# Nanobody design against a 4-oxalocrotonate tautomerase-like protein

The target is a 4-oxalocrotonate tautomerase-like domain-containing protein from Gammaproteobacteria.

Target sequence: MPVIRITLTGEQPTPSQYRDLQQETTRLMAEVMAKRPAVTVVLVQSLPAMAWSIGGSVLDGLQRGAQVEIMVTAGTNSAQEKAAMIDATYKMLDDSLGPLPEASYVVIHEIAADAWGYGGVTQQARQGLSAAL

Starting nanobody, numbered sequentially along the chain: QVQLVESGGGSVQAGGSLRLSCAASGSNFIISTMGWYRQAPGKQRELVAAIARRGFPVYADFVKGRFTISRDNAKNTVYLQMNSLKPEDTAVYYCKAKAYSVVPFSGIDSYWGQGTQVTVSS

Here is the predicted structure of the unmutated complex.
Amino acid sequence: MPVIRITLTGEQPTPSQYRDLQQETTRLMAEVMAKRPAVTVVLVQSLPAMAWSIGGSVLDGLQRGAQVEIMVTAGTNSAQEKAAMIDATYKMLDDSLGPLPEASYVVIHEIAADAWGYGGVTQQARQGLSAAL
Amino acid sequence: QVQLVESGGGSVQAGGSLRLSCAASGSNFIISTMGWYRQAPGKQRELVAAIARRGFPVYADFVKGRFTISRDNAKNTVYLQMNSLKPEDTAVYYCKAKAYSVVPFSGIDSYWGQGTQVTVSS
């Protein structure tokens, strides 16, 4: 159900850093957001260092920039779960990539159930077609 | 709370070596990033090296392979091996750690040691 995009800058992650980010993000989505691992997608991408600024200044070479966007179906997570996920995700990023700037964002996009899906089927159809009948 | 205890500072002749240690203590905390900063008289505090709990180390450009940071996660201890020391390396060296509680919603905090003097004579 969830799609997570991790955007980085700084030195290119090693293969073990990619695996660590992907595995830890999947675990957090299951434990904190109650999302099924089997359909959790984690994408990791990089930007050039000059493409990333905080306060109008490009990051120095000692800090890695990181940002996370989390897509979930609207109404499937509480405010407490979202706050816990934002907290846990920042800690996971710092554990794996640190030192990070404080201005490392975790954004949760809540998408209407009829506006996305996997396997060619909307989330609305997976959730409510049988229940609505 | 997390407490940091630094050791290993002192005086050495140029070209010499020192090894700094910093042990973090506390209960129910995970120590995330650990590192070393330095501050020379009249200058701003600057990062020397840092190492994430599960990541690779990063170094300031002025290190140029002379210093090596390492950590022992079982002991929550970070080390800085400083080789080929120069008089311009003279500074107070501070240990920094970022740490968080195992309890959710705890946030992440930074902790500093009291500093250890490193003096390199020409």

All structures and binding effects described here are computed predictions, not measurements.

## CDR3 along the target helix

Round 1 tests Phe105Leu, and the variant shows better predicted binding. In the binder's CDR3, leucine packs against target Ala83 and Ala84 and makes a backbone hydrogen bond to Asp87, just as phenylalanine does. A smaller aliphatic group may suit this alanine patch, though the only new contact is elsewhere, a backbone hydrogen bond from binder Thr33 to target Asp94. The variant becomes the incumbent.

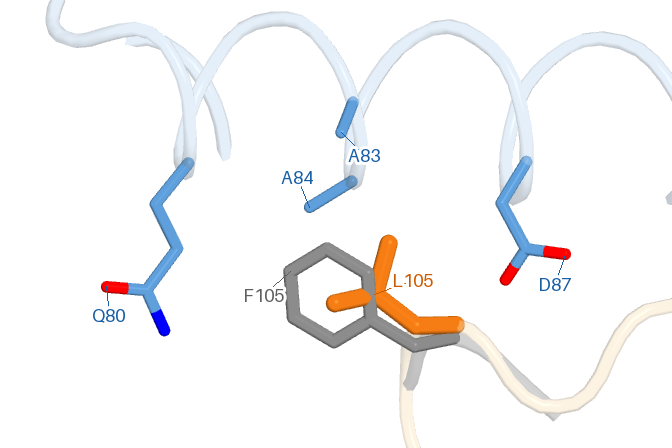
Phe105Leu beside target Ala83, Ala84 and Asp87, with the old side chain gray, the new one orange and target residues blue. The close-ups each come from a single predicted structure, whose polar contacts are dashed; the text follows the consensus of the predictions, so the two can differ.

In round 2, after Tyr100Leu, the binder is expected to bind far more loosely. The CDR3 tyrosine lies against target Lys91 and Asp95 and hydrogen-bonds to Asp95. The variant has no reliable pose, but leucine lacks both the ring and the hydroxyl that probably suit this charged surface. Tyr100 stays.

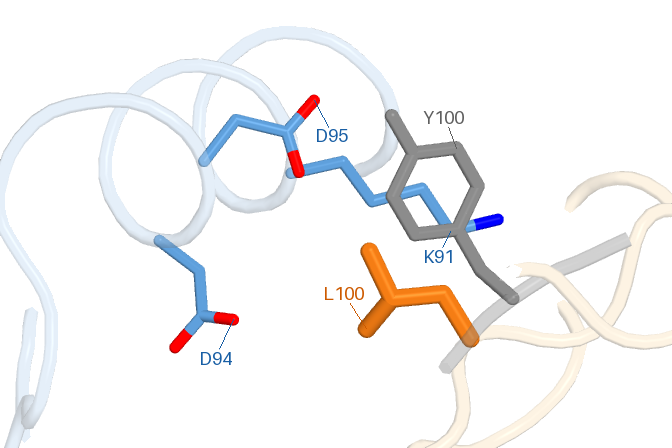
Tyr100Leu with target Lys91, Asp94 and Asp95.

## CDR1 and CDR2 at the acidic residues

Round 3 puts Arg54Lys in CDR2, giving what is predicted to be a better binder than the incumbent. Arginine forms salt bridges with target Asp20 and Glu24 and packs against Glu24 and Asp95. Lysine keeps only the Asp20 bridge and the backbone hydrogen bond with Asp95, while binder Phe56 loses contact with target Thr14. A positive charge still faces the acidic patch, but the contacts do not explain the gain. Lys54 joins Leu105 in the incumbent.

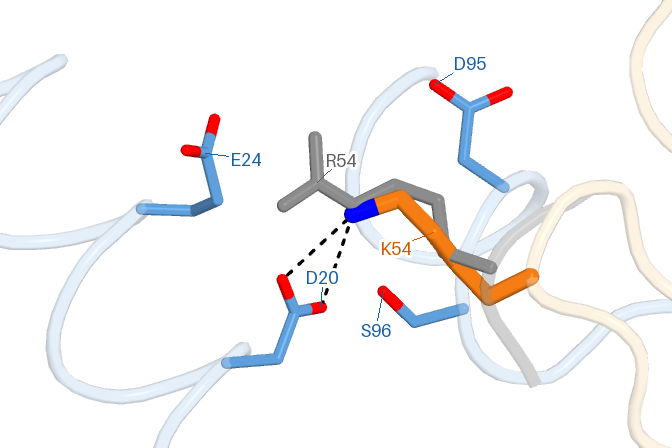
Arg54Lys with target Asp20, Glu24, Asp95 and Ser96.

The Ser32Asp variant of round 4 is predicted to engage the target far less strongly than the incumbent does. In CDR1, Ser32 hydrogen-bonds to target Asp94 and Asp95, including the Asp95 backbone. No dependable pose emerges for aspartate, which would replace a hydrogen-bond donor with a negative charge beside those carboxylates. The mutation is dropped.

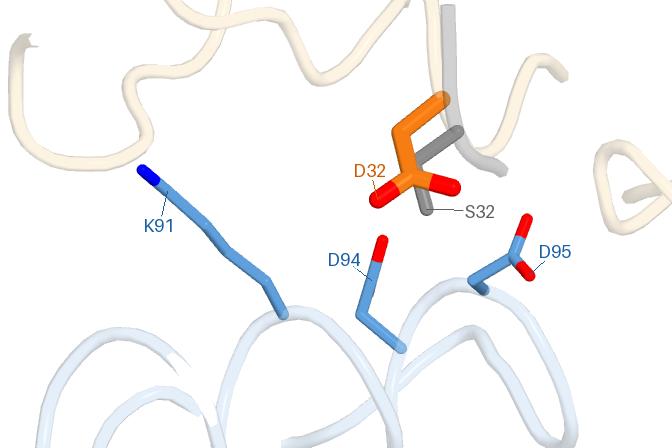
Ser32Asp with target Lys91, Asp94 and Asp95.

## The CDR3 backbone and the edge of the helix

Introducing Gly107Phe in round 5 greatly decreases predicted affinity. Gly107 in CDR3 makes a backbone hydrogen bond to target Asp87, whereas phenylalanine finds no lasting contact. Neighboring binder residues gain contacts with target Asp87 and Lys91, but Ser32 loses its bond to the target's Asp95 backbone and Thr33 loses bonds to Asp94. A side chain here may shift the loop enough to disturb CDR1. Glycine is retained.

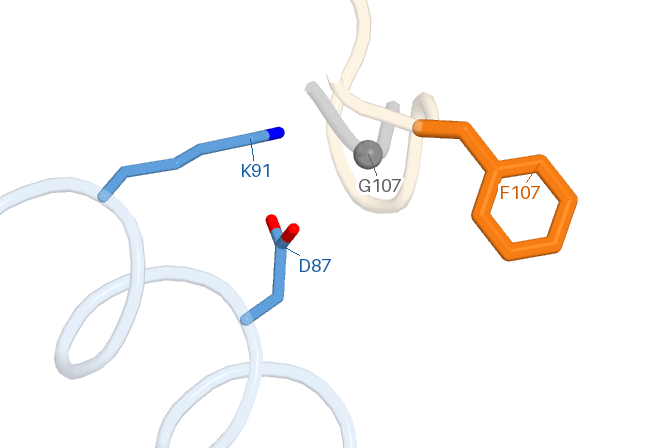
Gly107Phe with target Asp87 and Lys91.

Round 6 tests Thr33Gly, and the variant shows much poorer predicted binding. This CDR1 threonine hydrogen-bonds to target Asp94 through side chain and backbone, and rests on Gly98 and Pro99. Glycine only grazes Asp94. Threonine's hydroxyl and methyl appear well matched to a spot where an acid adjoins a nonpolar loop, and Thr33 stays.

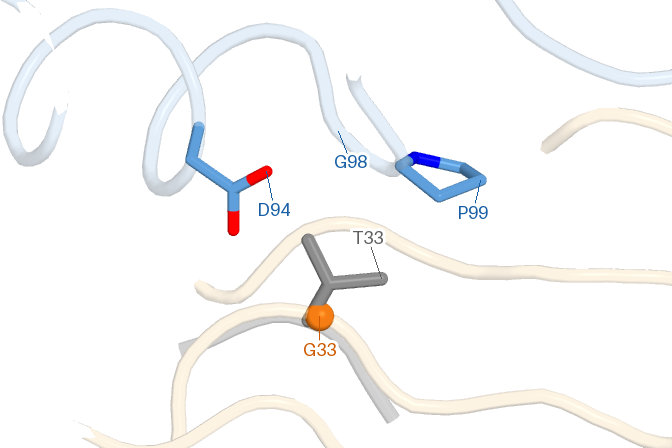
Thr33Gly with target Asp94, Gly98 and Pro99.

In round 7, after Ala52Phe, the binder is predicted to bind far more loosely. Ala52 in CDR2 sits against target Ser96, Leu97 and Gly98, where the helix runs into a loop. The variant cannot be placed with confidence, plausibly because a space that fits a methyl group has no room for a ring. Alanine is kept.

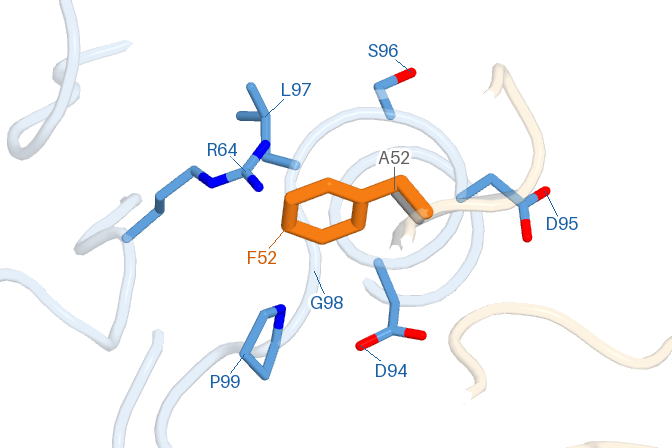
Ala52Phe overlaid on the earlier design's pose, with target Ser96, Leu97, Gly98 and Pro99.

Round 8 puts Ser32Phe in CDR1, giving what is expected to be a far poorer binder than the incumbent. Again there is no trustworthy pose. Phenylalanine is uncharged, so repulsion cannot be the whole story at this position. Added bulk and the loss of serine's hydrogen bonds to target Asp94 and Asp95 would fit both replacements. The incumbent stands.

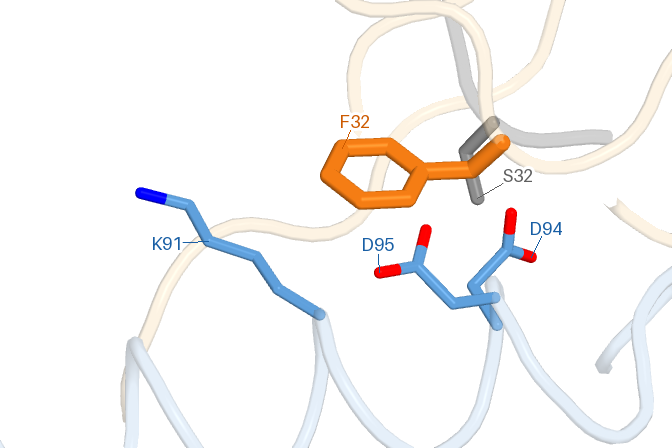
Ser32Phe overlaid on the earlier design's pose, with target Lys91, Asp94 and Asp95.

## CDR2 and the contacts around Asp95

The Val58Gly variant of round 9 is predicted to engage the target about as strongly as the incumbent does. The CDR2 valine packs against target Pro99, while glycine merely brushes Leu62 and Arg64. That packing seems to contribute little. With nothing gained, Val58 remains.

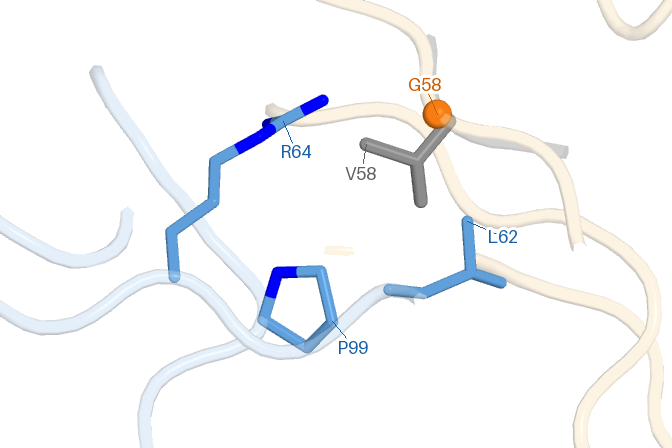
Val58Gly with target Leu62, Arg64 and Pro99.

Introducing Lys54Tyr/Tyr100Arg in round 10 sharply decreases predicted affinity. Tyr54 keeps the backbone bond to target Asp95 and packs against it, but gives up the Asp20 salt bridge. Arg100 still lies against target Lys91 and trades tyrosine's hydrogen bond and packing at Asp95 for a salt bridge. Despite some new contacts elsewhere, binder Ser32 loses its bonds to target Asp95, and Thr33 its backbone bond to Asp94. Neither mutation can be blamed alone, and neither is kept.

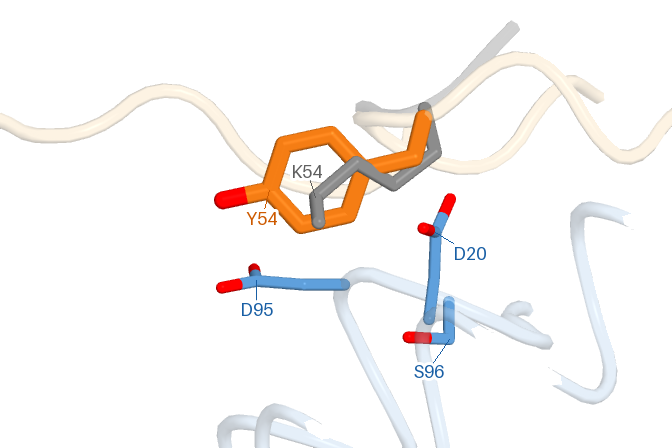
Lys54Tyr with target Asp20, Asp95 and Ser96.

Round 11 tests Ser32Met, and the variant shows much poorer predicted binding. Methionine packs against target Lys91 and Asp94 in place of serine's hydrogen bonds. Binder Ile108 gains contact with target Lys91, but Tyr100 lets go of target Asp95 and Leu105 loses its bond to Asp87. Even a flexible nonpolar chain seems to unsettle the surrounding polar contacts, so serine stays.

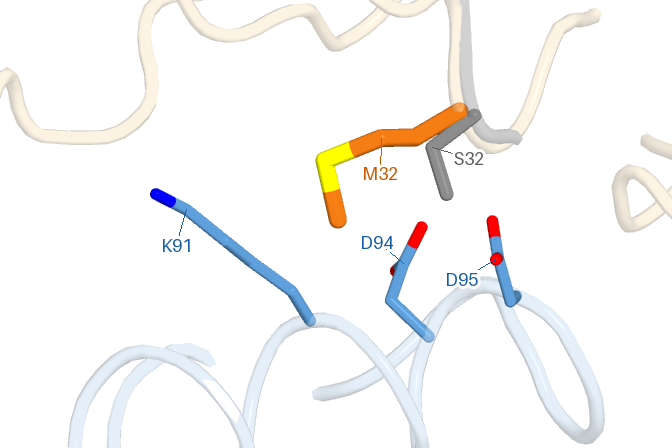
Ser32Met with target Lys91, Asp94 and Asp95.

In round 12, after Ser32Thr, the binder is expected to bind far more loosely. Threonine still hydrogen-bonds to target Asp94, but no longer to Asp95. Next door, binder Thr33 loses backbone-mediated bonds with target Asp94 and its packing on Gly98, while CDR3 gains some packing. A hydroxyl alone is apparently not enough: every replacement tried is larger than serine, suggesting that size and exact geometry matter too. Ser32 is retained.

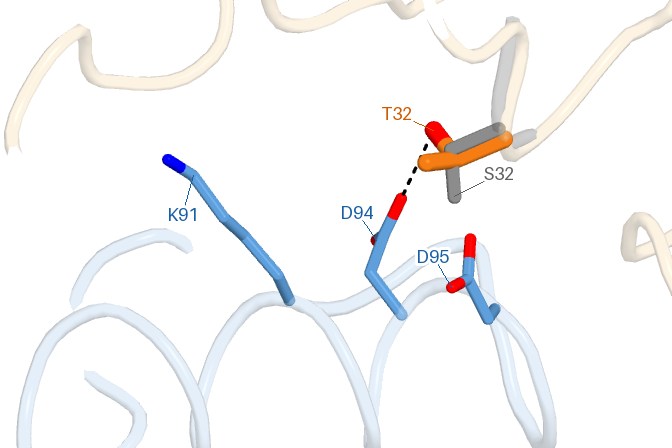
Ser32Thr with target Lys91, Asp94 and Asp95.

Round 13 makes Arg53Gln/Tyr100Arg, a variant modelled as a far poorer binder than the incumbent. In CDR2, Gln53 keeps arginine's backbone bond and packing with target Asp95 but loses the salt bridge. Arg100 forms its own bridge to Asp95, while bringing a positive charge close to target Lys91. The same CDR1 hydrogen bonds disappear as in round 10. Arg100 is common to both rounds and so is suspect, but it is never tested alone. The pair is discarded.

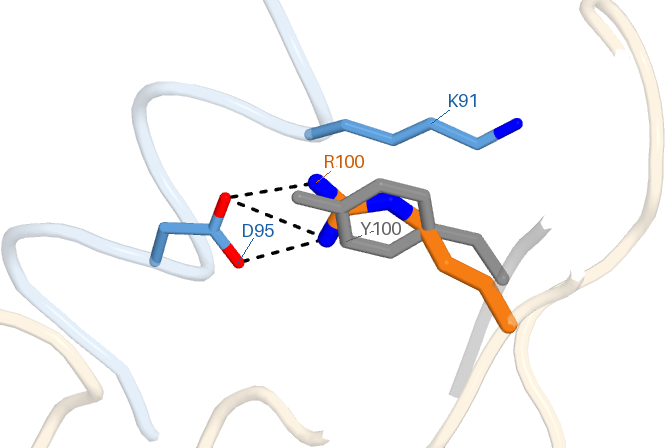
Tyr100Arg with target Lys91 and Asp95.

## CDR3 from the alanine patch to Asp94

The Ser106Phe/Gly107Asn variant of round 14 is predicted to engage the target far less strongly than the incumbent does. Ser106's hydrogen bond to target Lys91 gives way to a phenylalanine that only skims Asp87. Asn107 loses glycine's backbone bond to target Asp87 and makes no stable contact, and CDR1 again sheds hydrogen bonds. The echo of Gly107Phe suggests that position 107 has little tolerance for side chains, though Phe106 may share responsibility. Neither is carried forward.

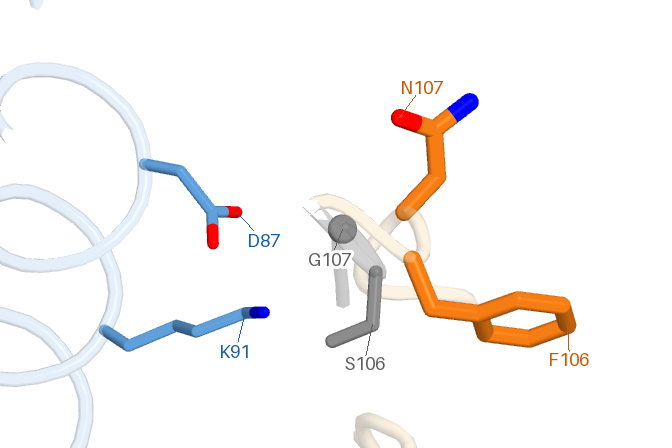
Ser106Phe/Gly107Asn with target Asp87 and Lys91.

Introducing Val58Ile/Leu105Ile in round 15 decreases predicted affinity. Ile58 replaces valine's packing on target Pro99 with glancing contacts to Leu62 and Leu97 through Pro99, while Ile105 keeps leucine's contacts with Ala83, Ala84 and Asp87. Binder Lys98 gains packing on target Asp94, and binder Phe56 loses a backbone hydrogen bond to target Arg64. That loss may matter, but the mutations cannot be separated. The incumbent is unchanged.

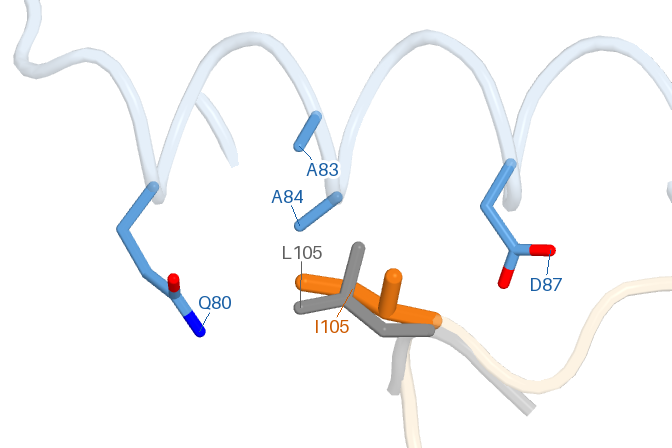
Leu105Ile with target Gln80, Ala83, Ala84 and Asp87.

Round 16 tests Tyr100Pro, and the variant shows much poorer predicted binding. As with leucine, no credible pose is found. Proline cannot reproduce tyrosine's broad packing on target Lys91 and Asp95 or its hydrogen bond to Asp95, and it may also constrain the loop. Tyr100 stays.

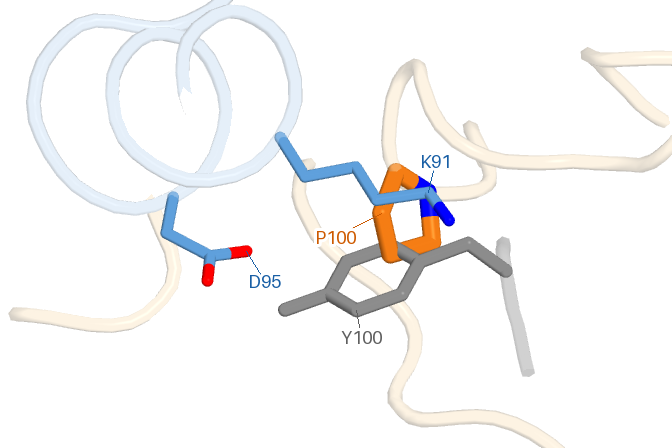
Tyr100Pro overlaid on the earlier design's pose, with target Lys91 and Asp95.

In round 17, after Lys98Asn/Ser101Asn, the binder is predicted to bind more tightly. Lys98 in CDR3 forms a salt bridge with target Asp94 and hydrogen-bonds to target Tyr90 and the backbone of target Leu100. Asn98 instead hydrogen-bonds to Asp94 and packs against it, while Asn101, like serine, hardly reaches target Lys91. Binder Phe56 and Val58 gain packing on target Glu11 and Leu62, respectively. A compact amide may fit well beside Asp94, but the gain belongs to the pair, which enters the incumbent.

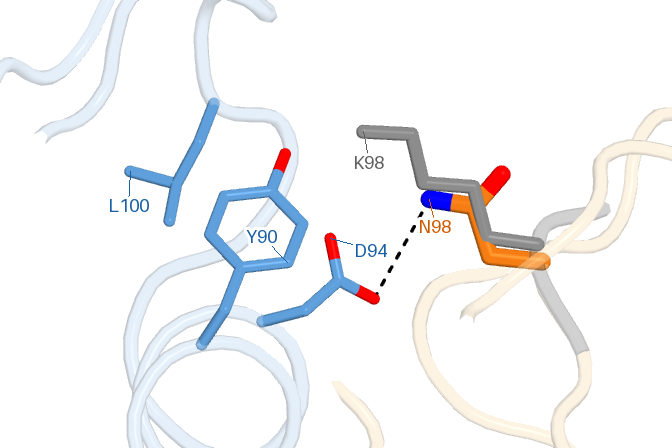
Lys98Asn with target Tyr90, Asp94 and Leu100.

## The assembled interface

The best design carries Arg54Lys/Lys98Asn/Ser101Asn/Phe105Leu. It has a confidently modelled interface and is predicted to bind far better than the starting nanobody.

Final sequence: QVQLVESGGGSVQAGGSLRLSCAASGSNFIISTMGWYRQAPGKQRELVAAIARKGFPVYADFVKGRFTISRDNAKNTVYLQMNSLKPEDTAVYYCKANAYNVVPLSGIDSYWGQGTQVTVSS

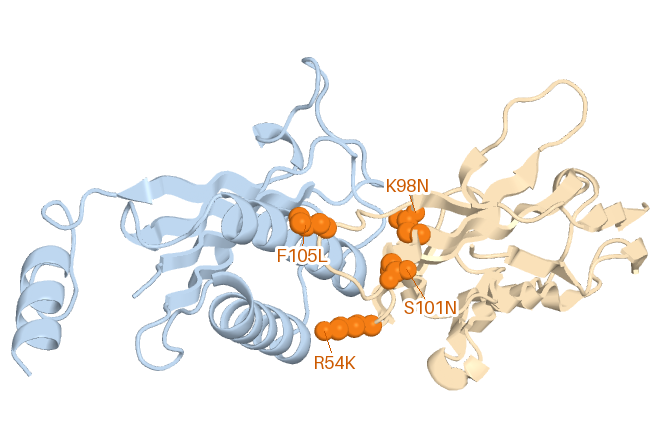
The final complex, with the target pale blue, the binder pale orange and side chains that differ from the start as orange spheres.

The predictions favor a binder centered on target Asp94 and Asp95. These acids call for small, well-placed hydroxyls at binder Ser32 and Thr33, supported by tyrosine at 100. Arg53 supplies a salt bridge to target Asp95, and Asn98 a neutral hydrogen-bond donor to Asp94, though neither is tested alone.

Around that center, the models favor lysine over arginine at binder position 54, facing target Asp20, and leucine over phenylalanine at 105, on target Ala83 and Ala84. Binder Ala52 and Gly107 appear best left small, with Ser106 bonding to target Lys91. The binder's Phe56 and Ile108 provide hydrophobic packing that is not probed here, while its Val58 side chain seems dispensable.

The predictions argue against bulk at binder positions 32, 52 and 107, against stripping the side chain from 33, and against replacing the tyrosine at 100. They also caution against chasing extra packing or salt bridges: designs that gain these while losing CDR1 hydrogen bonds to target Asp94 and Asp95 are consistently predicted to bind much more weakly.